Student: The target is a bacterial acyl carrier protein: MDKVEIFNKIKTIITPFSKAPDAVAQATYASRFLEDLQINSARLIDIVLAFEDTFNIEISDDQADSILTIEDAVNLISSQVKTVAV

The starting minibinder is: SGEFERQLAALEAAGLPADMLDRFRSLAGRVVQFFLRYGRTEEGFRELEASLRSMRDTFLARYRRRIAQ

Co-folded model of the target and the binder:
Amino acid sequence: MDKVEIFNKIKTIITPFSKAPDAVAQATYASRFLEDLQINSARLIDIVLAFEDTFNIEISDDQADSILTIEDAVNLISSQVKTVAV
Amino acid sequence: SGEFERQLAALEAAGLPADMLDRFRSLAGRVVQFFLRYGRTEEGFRELEASLRSMRDTFLARYRRRIAQ
Repeated sequence: MDKVEIFNKIKTIITPFSKAPDAVAQATYASRFLEDLQINSARLIDIVLAFEDTFNIEISDDQADSILTIEDAVNLISSQVKTVAV
Repeated sequence: SGEFERQLAALEAAGLPADMLDRFRSLAGRVVQFFLRYGRTEEGFRELEASLRSMRDTFLARYRRRIAQ
């Protein structure tokens, strides 16, 4: 699964949690979940759980804490999908 | 805190194993900490409760998949 596919799935997953759907539609790899995409920090856990289910990966609490931008999420998921694939 | 305890009790009653309950407790604690730090408003409280219920549903769905394999 390439990073573009992961990026598009992330946008789909986070859209229901954002107060700014236009910002999500215009999101880039540099977009910040809280500041740019207006996602409540209390909902970040819901998003992490949706990532785990969508991509069939496990994300530790420390890894989740490192996710600030979409690029952070894409890189983490990309690395996890490749590592867990057997 | 009352909503957290209700959702945890529901997962316990459904029979979730200790590893799943421990993960739920850890994540729910982080949600509560976000509420206390950033969201002590009426909207923030509603978001806290919504998040805890959503997490319960997620863990129930994961459990059902685990036992159905």

The structures and binding effects discussed here are computed predictions, not measurements.

The first candidate is R23K+R30H+F59Q+R62Y. Binder Arg23, Arg30 and Arg62 form salt bridges with the target's Glu52, Asp65 and Glu52/Asp53 respectively, while Phe59 rests against its Leu49. Would this variant lose its grip?

Tutor: Yes, its predicted grip loosens greatly, and no reliable pose emerges. Stripping positive charge from opposite an acidic surface probably hurts, though the four mutations can't be separated. The starting design remains the parent.

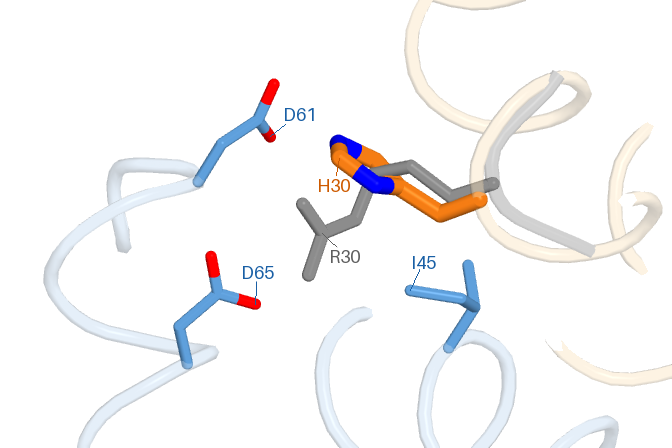
R30H overlaid on the parent's pose near target Ile45, Asp61 and Asp65, with the old side chain gray, the new one orange and target residues blue. These views use one predicted model apiece and draw its polar contacts as dashes; a bond that most other predictions lack is treated as absent in the text.

Student: Binder Glu47, in helix 3, pairs with target Arg43. Would E47Q make binding worse or better?

Tutor: About the same, by prediction, so the parent stays. Gln47 lies against target Asn40, and binder Glu43 loses its salt bridge to target Lys19. Both charge pairs seem dispensable here.

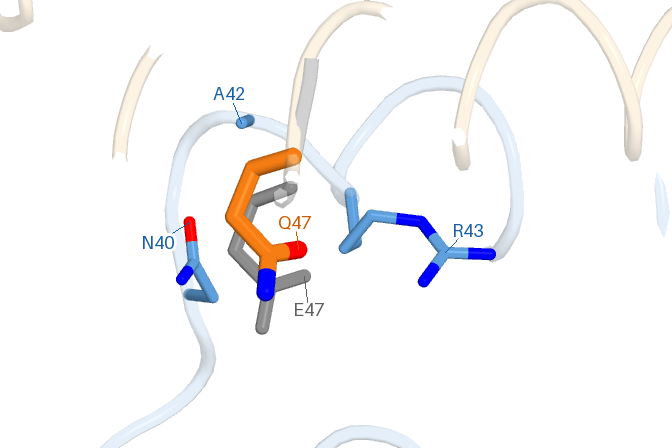
E47Q with target Asn40, Ala42 and Arg43.

Student: In helix 2, binder Arg30 touches target Asp61 and pairs with Asp65, and binder Val31 meets target Ile45. Does R30M+V31S raise binding?

Tutor: It does in the model, and this becomes the parent. Met30 spreads across the target's Ile45, Asp61, Ala64 and Asp65, while Ser31 only grazes its Ala42 and Ile45. Binder Tyr38 and Met55 gain contact with target Leu34 and Leu49 respectively, though binder Ser54 loses a hydrogen bond. Broader nonpolar contact may outweigh the lost salt bridge.

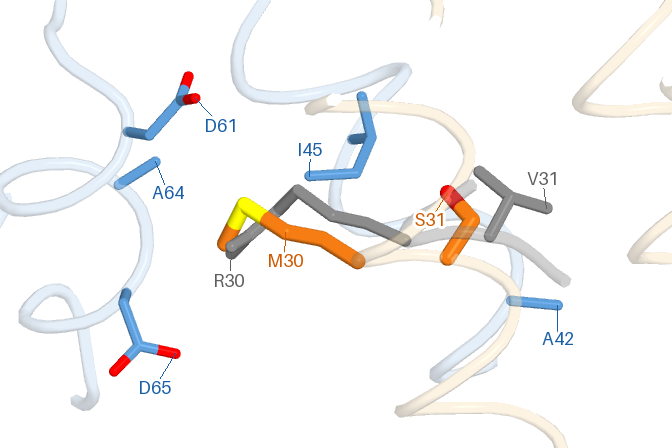
R30M+V31S with target Ala42, Ile45, Asp61, Ala64 and Asp65.

Student: Binder Ser51 touches target Arg43 and hydrogen-bonds to Asp46 and the Ala42 backbone. What happens with S51Y?

Tutor: Predicted binding drops steeply, with no dependable pose, so we keep the parent. Serine's hydroxyl sits close against the start of a target helix, where a ring probably cannot fit.

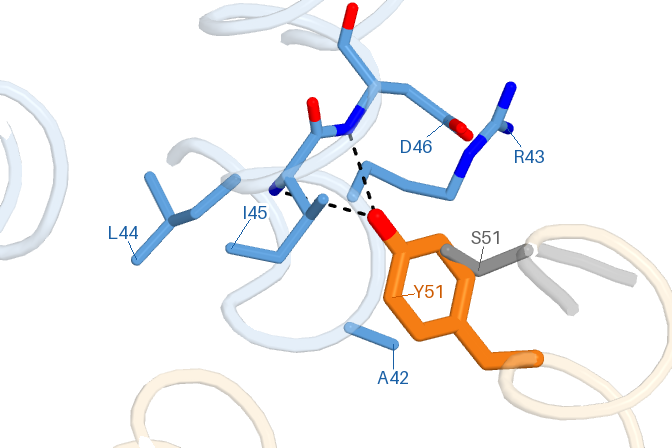
S51Y with target Ala42, Arg43, Leu44, Ile45 and Asp46.

Student: Binder Leu27 lies against target Ile45 and Leu49. Do you estimate that L27A strengthens, weakens or preserves binding?

Tutor: Strengthens, by this estimate, and it carries forward. Ala27 only brushes those residues and some contacts elsewhere go, but binder Phe34 gains a backbone hydrogen bond to target Ser41. Perhaps a smaller side chain lets helix 2 settle more favorably.

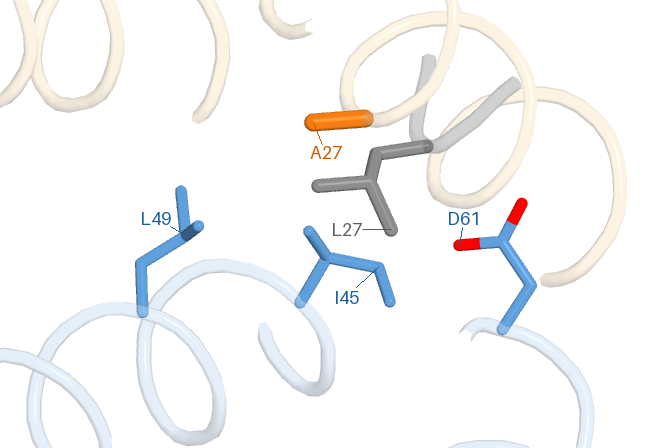
L27A with target Ile45, Leu49 and Asp61.

Student: Binder Glu43 and Glu47 pair with target Lys19 and Arg43, Phe59 touches target Leu49, and Arg62 bridges to target Glu52 and Asp53. Would E43V+E47Q+F59M+R62E be preferred over the parent?

Tutor: No, the parent is predicted to bind far better, and the candidate has no trustworthy pose. E47Q was tolerated earlier, so my main suspect is Glu62, which would face the target's acids.

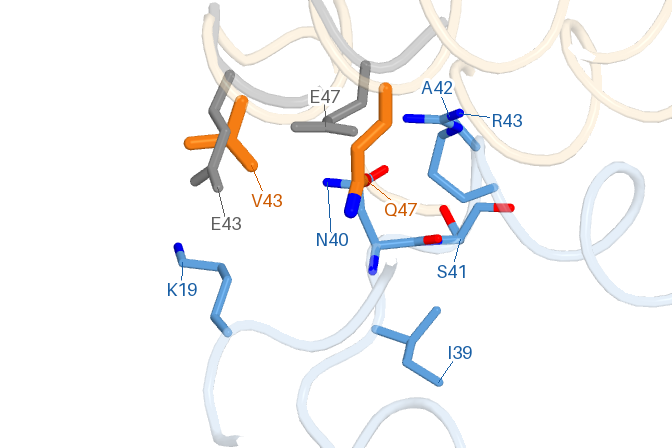
E47Q and E43V overlaid on the parent's pose near target Lys19, Asn40 and Arg43.

Student: Binder Phe34 contacts the target's Ser41, Leu44 and Ile45, Ser54 skims its Arg43 and Asp46, Thr58 meets its Leu49, and Arg64 has no lasting contact. Would F34Y+S54M+T58V+R64E lose grip?

Tutor: No, the predicted grip tightens, making this the parent. Tyr34 keeps the ring's contacts and adds a hydrogen bond to target Asp65, while Met54 reaches target Phe17 and Asp46. Val58 only grazes the target, and Glu64 stays clear. Tyr34 and Met54 plausibly supply the gain, but neither is tested alone.

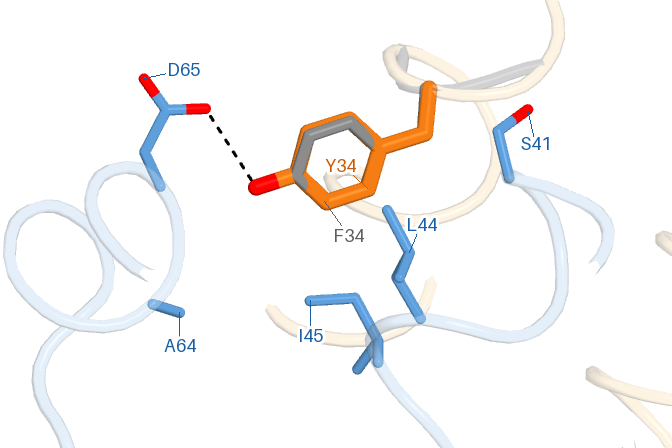
F34Y with target Ser41, Leu44, Ile45, Ala64 and Asp65.

Student: Binder Arg23 pairs with the target's Glu52, Ala27 brushes its Ile45, Phe35 skims its Ser41 and Ala42, and Tyr38 rests on its Leu34 and Ser41. Would R23M+A27L+F35M+Y38F make binding worse or better?

Tutor: Much worse in the prediction, so the parent stands. Leu27 regains its old contacts, Met35 meets target Ala42, and Phe38 keeps tyrosine's partners. But Met23 has no stable partner, and binder Arg37 loses target Asp65. Lost salt bridges and restored bulk at 27 may both contribute.

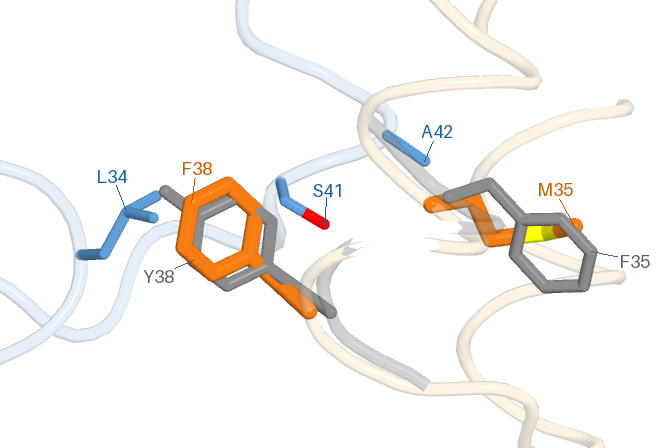
Y38F and F35M with target Leu34, Ser41 and Ala42.

Student: Binder Arg37 pairs with target Asp65, and Ser51 hydrogen-bonds to target Ala42 and Asp46. Does R37K+S51T raise binding?

Tutor: It doesn't; modelled binding falls sharply, and neither mutation stays. Thr51 keeps those hydrogen bonds and adds one to target Arg43, but Lys37 makes no lasting contact. Lysine's shorter reach or threonine's extra methyl could be responsible.

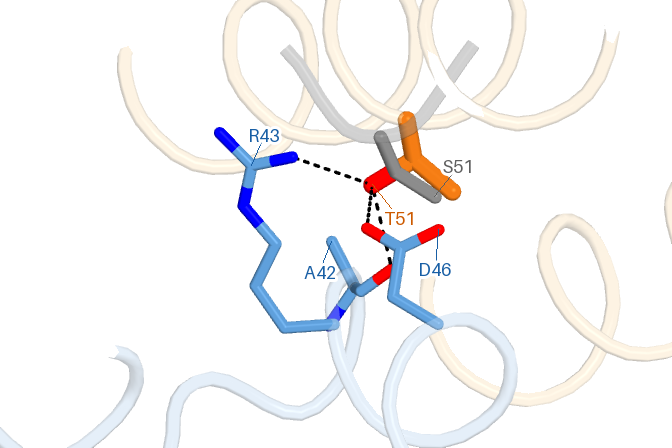
S51T with target Ala42, Arg43 and Asp46.

Student: Binder Met30 covers target Ile45 and Asp61, and Phe59 meets target Leu49. What happens with M30N+F59I?

Tutor: Binding likely goes far down, with no credible pose predicted, so the parent stays. Short, polar asparagine probably covers Ile45 poorly, and branched isoleucine may not reach Leu49 as the ring does.

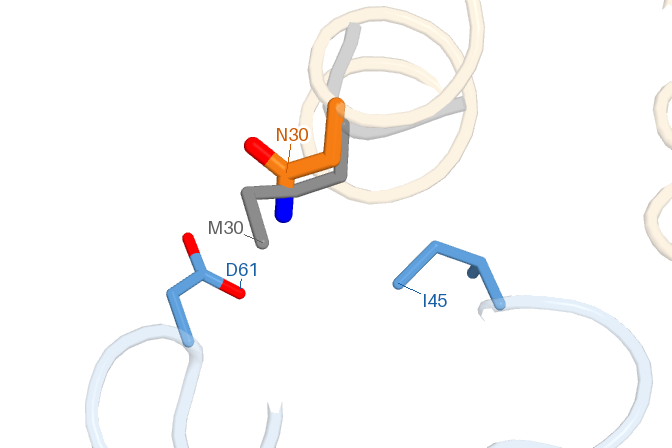
M30N overlaid on the parent's pose near target Ile45 and Asp61.

Student: Binder Ala27, Gly44 and Val58 lightly touch target Ile45, Asn40/Ala42 and Leu49/Asp53 respectively, and Ser51 makes its hydrogen bonds. What is your estimate for A27M+G44N+S51K+V58Y?

Tutor: It weakens binding greatly, by this estimate, and yields no settled pose. Every mutation adds bulk, so crowding is plausible. We keep the parent.

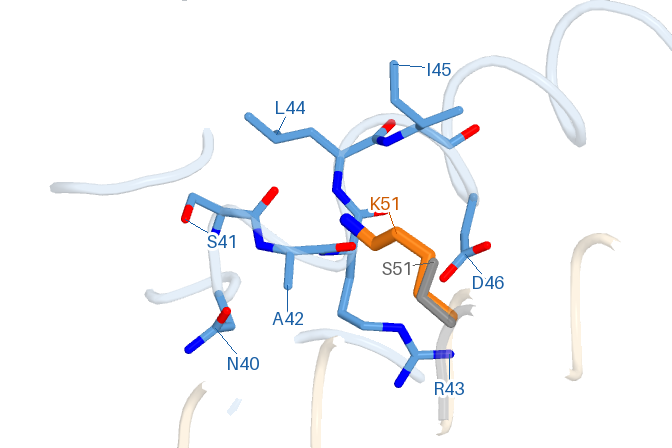
S51K overlaid on the parent's pose near target Ala42, Arg43 and Asp46.

Student: Binder Glu47 touches target Asn40 and pairs with Arg43. Would E47Y be preferred over the parent?

Tutor: No, the prediction strongly favors the parent. Tyr47 touches both residues but cannot form the salt bridge. Since neutral glutamine was tolerated in the starting design, the ring's bulk may matter more than charge, though the contacts don't settle it.

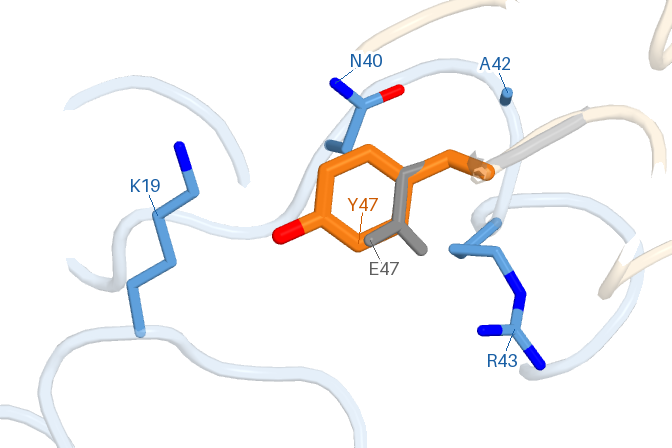
E47Y with target Lys19, Asn40, Ala42 and Arg43.

Student: Binder Ala27 and Ser31 both brush target Ile45, and Ser31 also skims Ala42. Would A27I+S31E lose grip?

Tutor: Yes, the modelled grip loosens drastically, without a reliable pose, so the parent stays. Isoleucine may crowd the interface, and glutamate would put a charge beside nonpolar target residues.

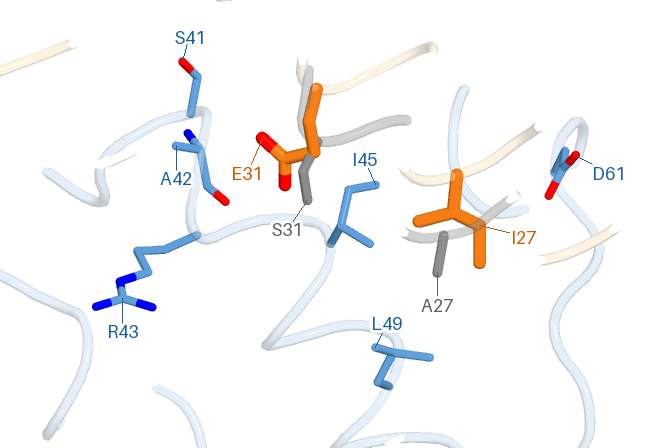
S31E+A27I with target Ala42, Ile45 and Leu49.

Student: Binder Ser26 hydrogen-bonds to target Asp61, Ala27 grazes target Ile45, and Arg37 and Glu43 pair with target Asp65 and Lys19. Would S26M+A27F+R37Q+E43R be worse or better?

Tutor: Far worse, as computed, and the parent is unchanged. Phe27 touches target Ile45, Val48, Leu49 and Glu52, but Met26 meets target Asp61 without the hydrogen bond. Gln37 has no partner, the binder's new Arg43 sits near positive target Lys19, and binder Tyr34 loses target Ser41. The added packing apparently cannot cover these costs.

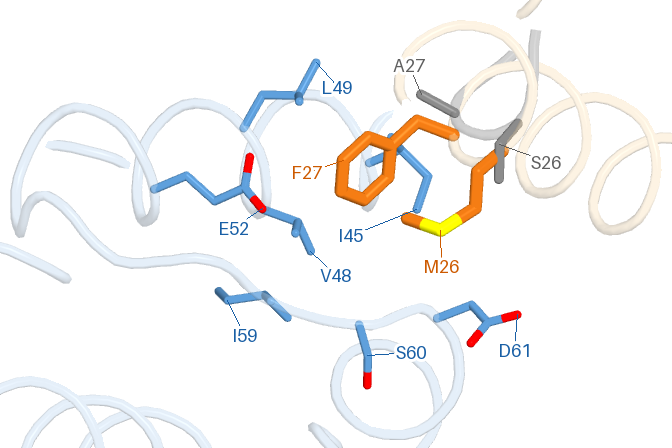
A27F and S26M with target Ile45, Val48, Leu49, Glu52 and Asp61.

Student: Binder Ala50 skims target Arg43, while Arg62 bonds to the target's Glu52, Asp53 and Leu49 backbone. Does A50M+R62E raise binding?

Tutor: It doesn't; predicted binding plunges and the pose is unresolved, so we keep the parent. Charge repulsion at 62 is again the likely cause, though Met50 may contribute.

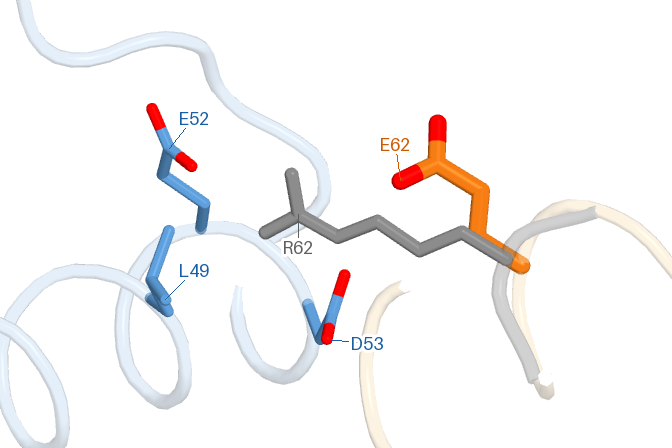
R62E overlaid on the parent's pose near target Leu49, Glu52 and Asp53.

Student: Binder Ser31 has only light contact with target Ala42 and Ile45. What happens with S31Y?

Tutor: Binding likely falls a long way, and no convincing pose is predicted. The parent stays. Light contact evidently need not mean room for a ring.

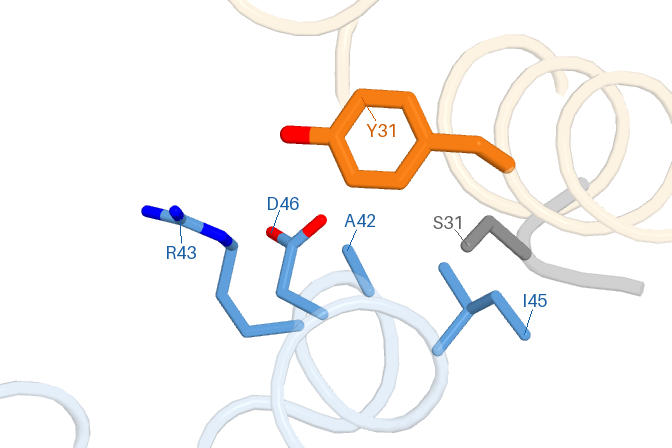
S31Y with target Ala42, Arg43, Ile45 and Asp46.

Student: Binder Val58 grazes target Leu49 and Asp53. What is your estimate for V58H?

Tutor: It weakens binding greatly, by this estimate, so valine stays. His58 lies against both residues and hydrogen-bonds to Asp53 and the Leu49 backbone. Those added contacts don't explain the loss.

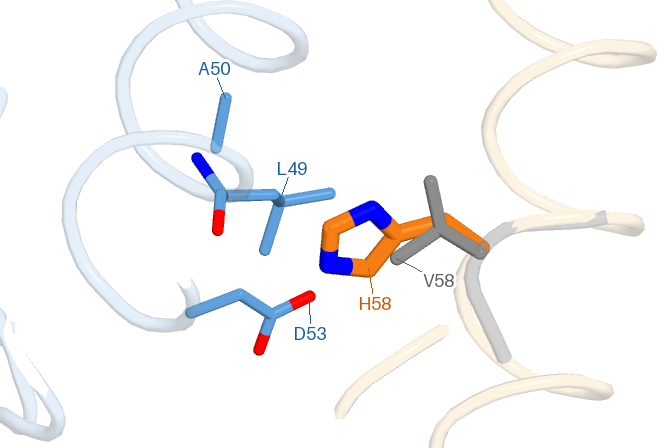
V58H with target Leu49, Ala50 and Asp53.

Student: Binder Ala27 brushes target Ile45, while Tyr34 contacts target Ser41, Leu44, Ile45 and Asp65. Would A27Y+Y34V be preferred over the parent?

Tutor: No, the parent is expected to bind far better. Tyr27 meets target Ile45 and Leu49 and hydrogen-bonds to Glu52 and the Ile59 backbone, but Val34 touches only target Ser41. Binder Arg37 also loses target Asp65, and Ser51 loses target Ala42. A ring seems better placed at 34 than at 27.

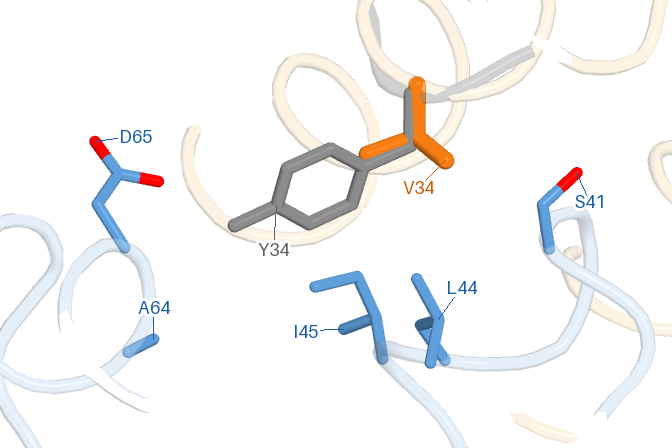
Y34V with target Ser41, Leu44, Ile45, Ala64 and Asp65.

Student: Which design comes out best overall?

Tutor: The parent carrying L27A+R30M+V31S+F34Y+S54M+T58V+R64E, predicted to bind far better than the start, with a confidently modelled interface: SGEFERQLAALEAAGLPADMLDRFRSAAGMSVQYFLRYGRTEEGFRELEASLRMMRDVFLARYERRIAQ

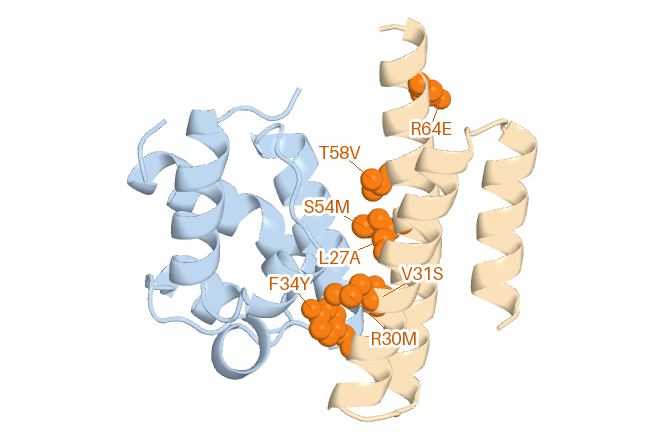
The final complex, with the target pale blue, the binder pale orange and side chains that differ from the start as orange spheres.

Student: What does this target want from a binder?

Tutor: The predictions favor nonpolar cover for target Ile45 and Leu49, supplied by binder Met30, Tyr34, Met55 and Phe59, with Met54 reaching target Phe17 and Tyr38 meeting target Leu34. Around that, they favor binder arginines at 23, 37, 62 and 65 facing target Glu52, Asp53 and Asp65, and hydroxyls at 26, 34 and 51 bonding to target Asp61, Asp65 and Asp46 respectively. Binder Glu43 and Glu47 complement target Lys19 and Arg43, though those pairs look less essential.

They also favor small side chains at binder positions 27, 31 and 51. Avoid rings there and at 47 and 58, and avoid an acid at 62 or a base at 43, although evidence from combined mutations is less certain. Extra contacts alone do not guarantee better predicted binding.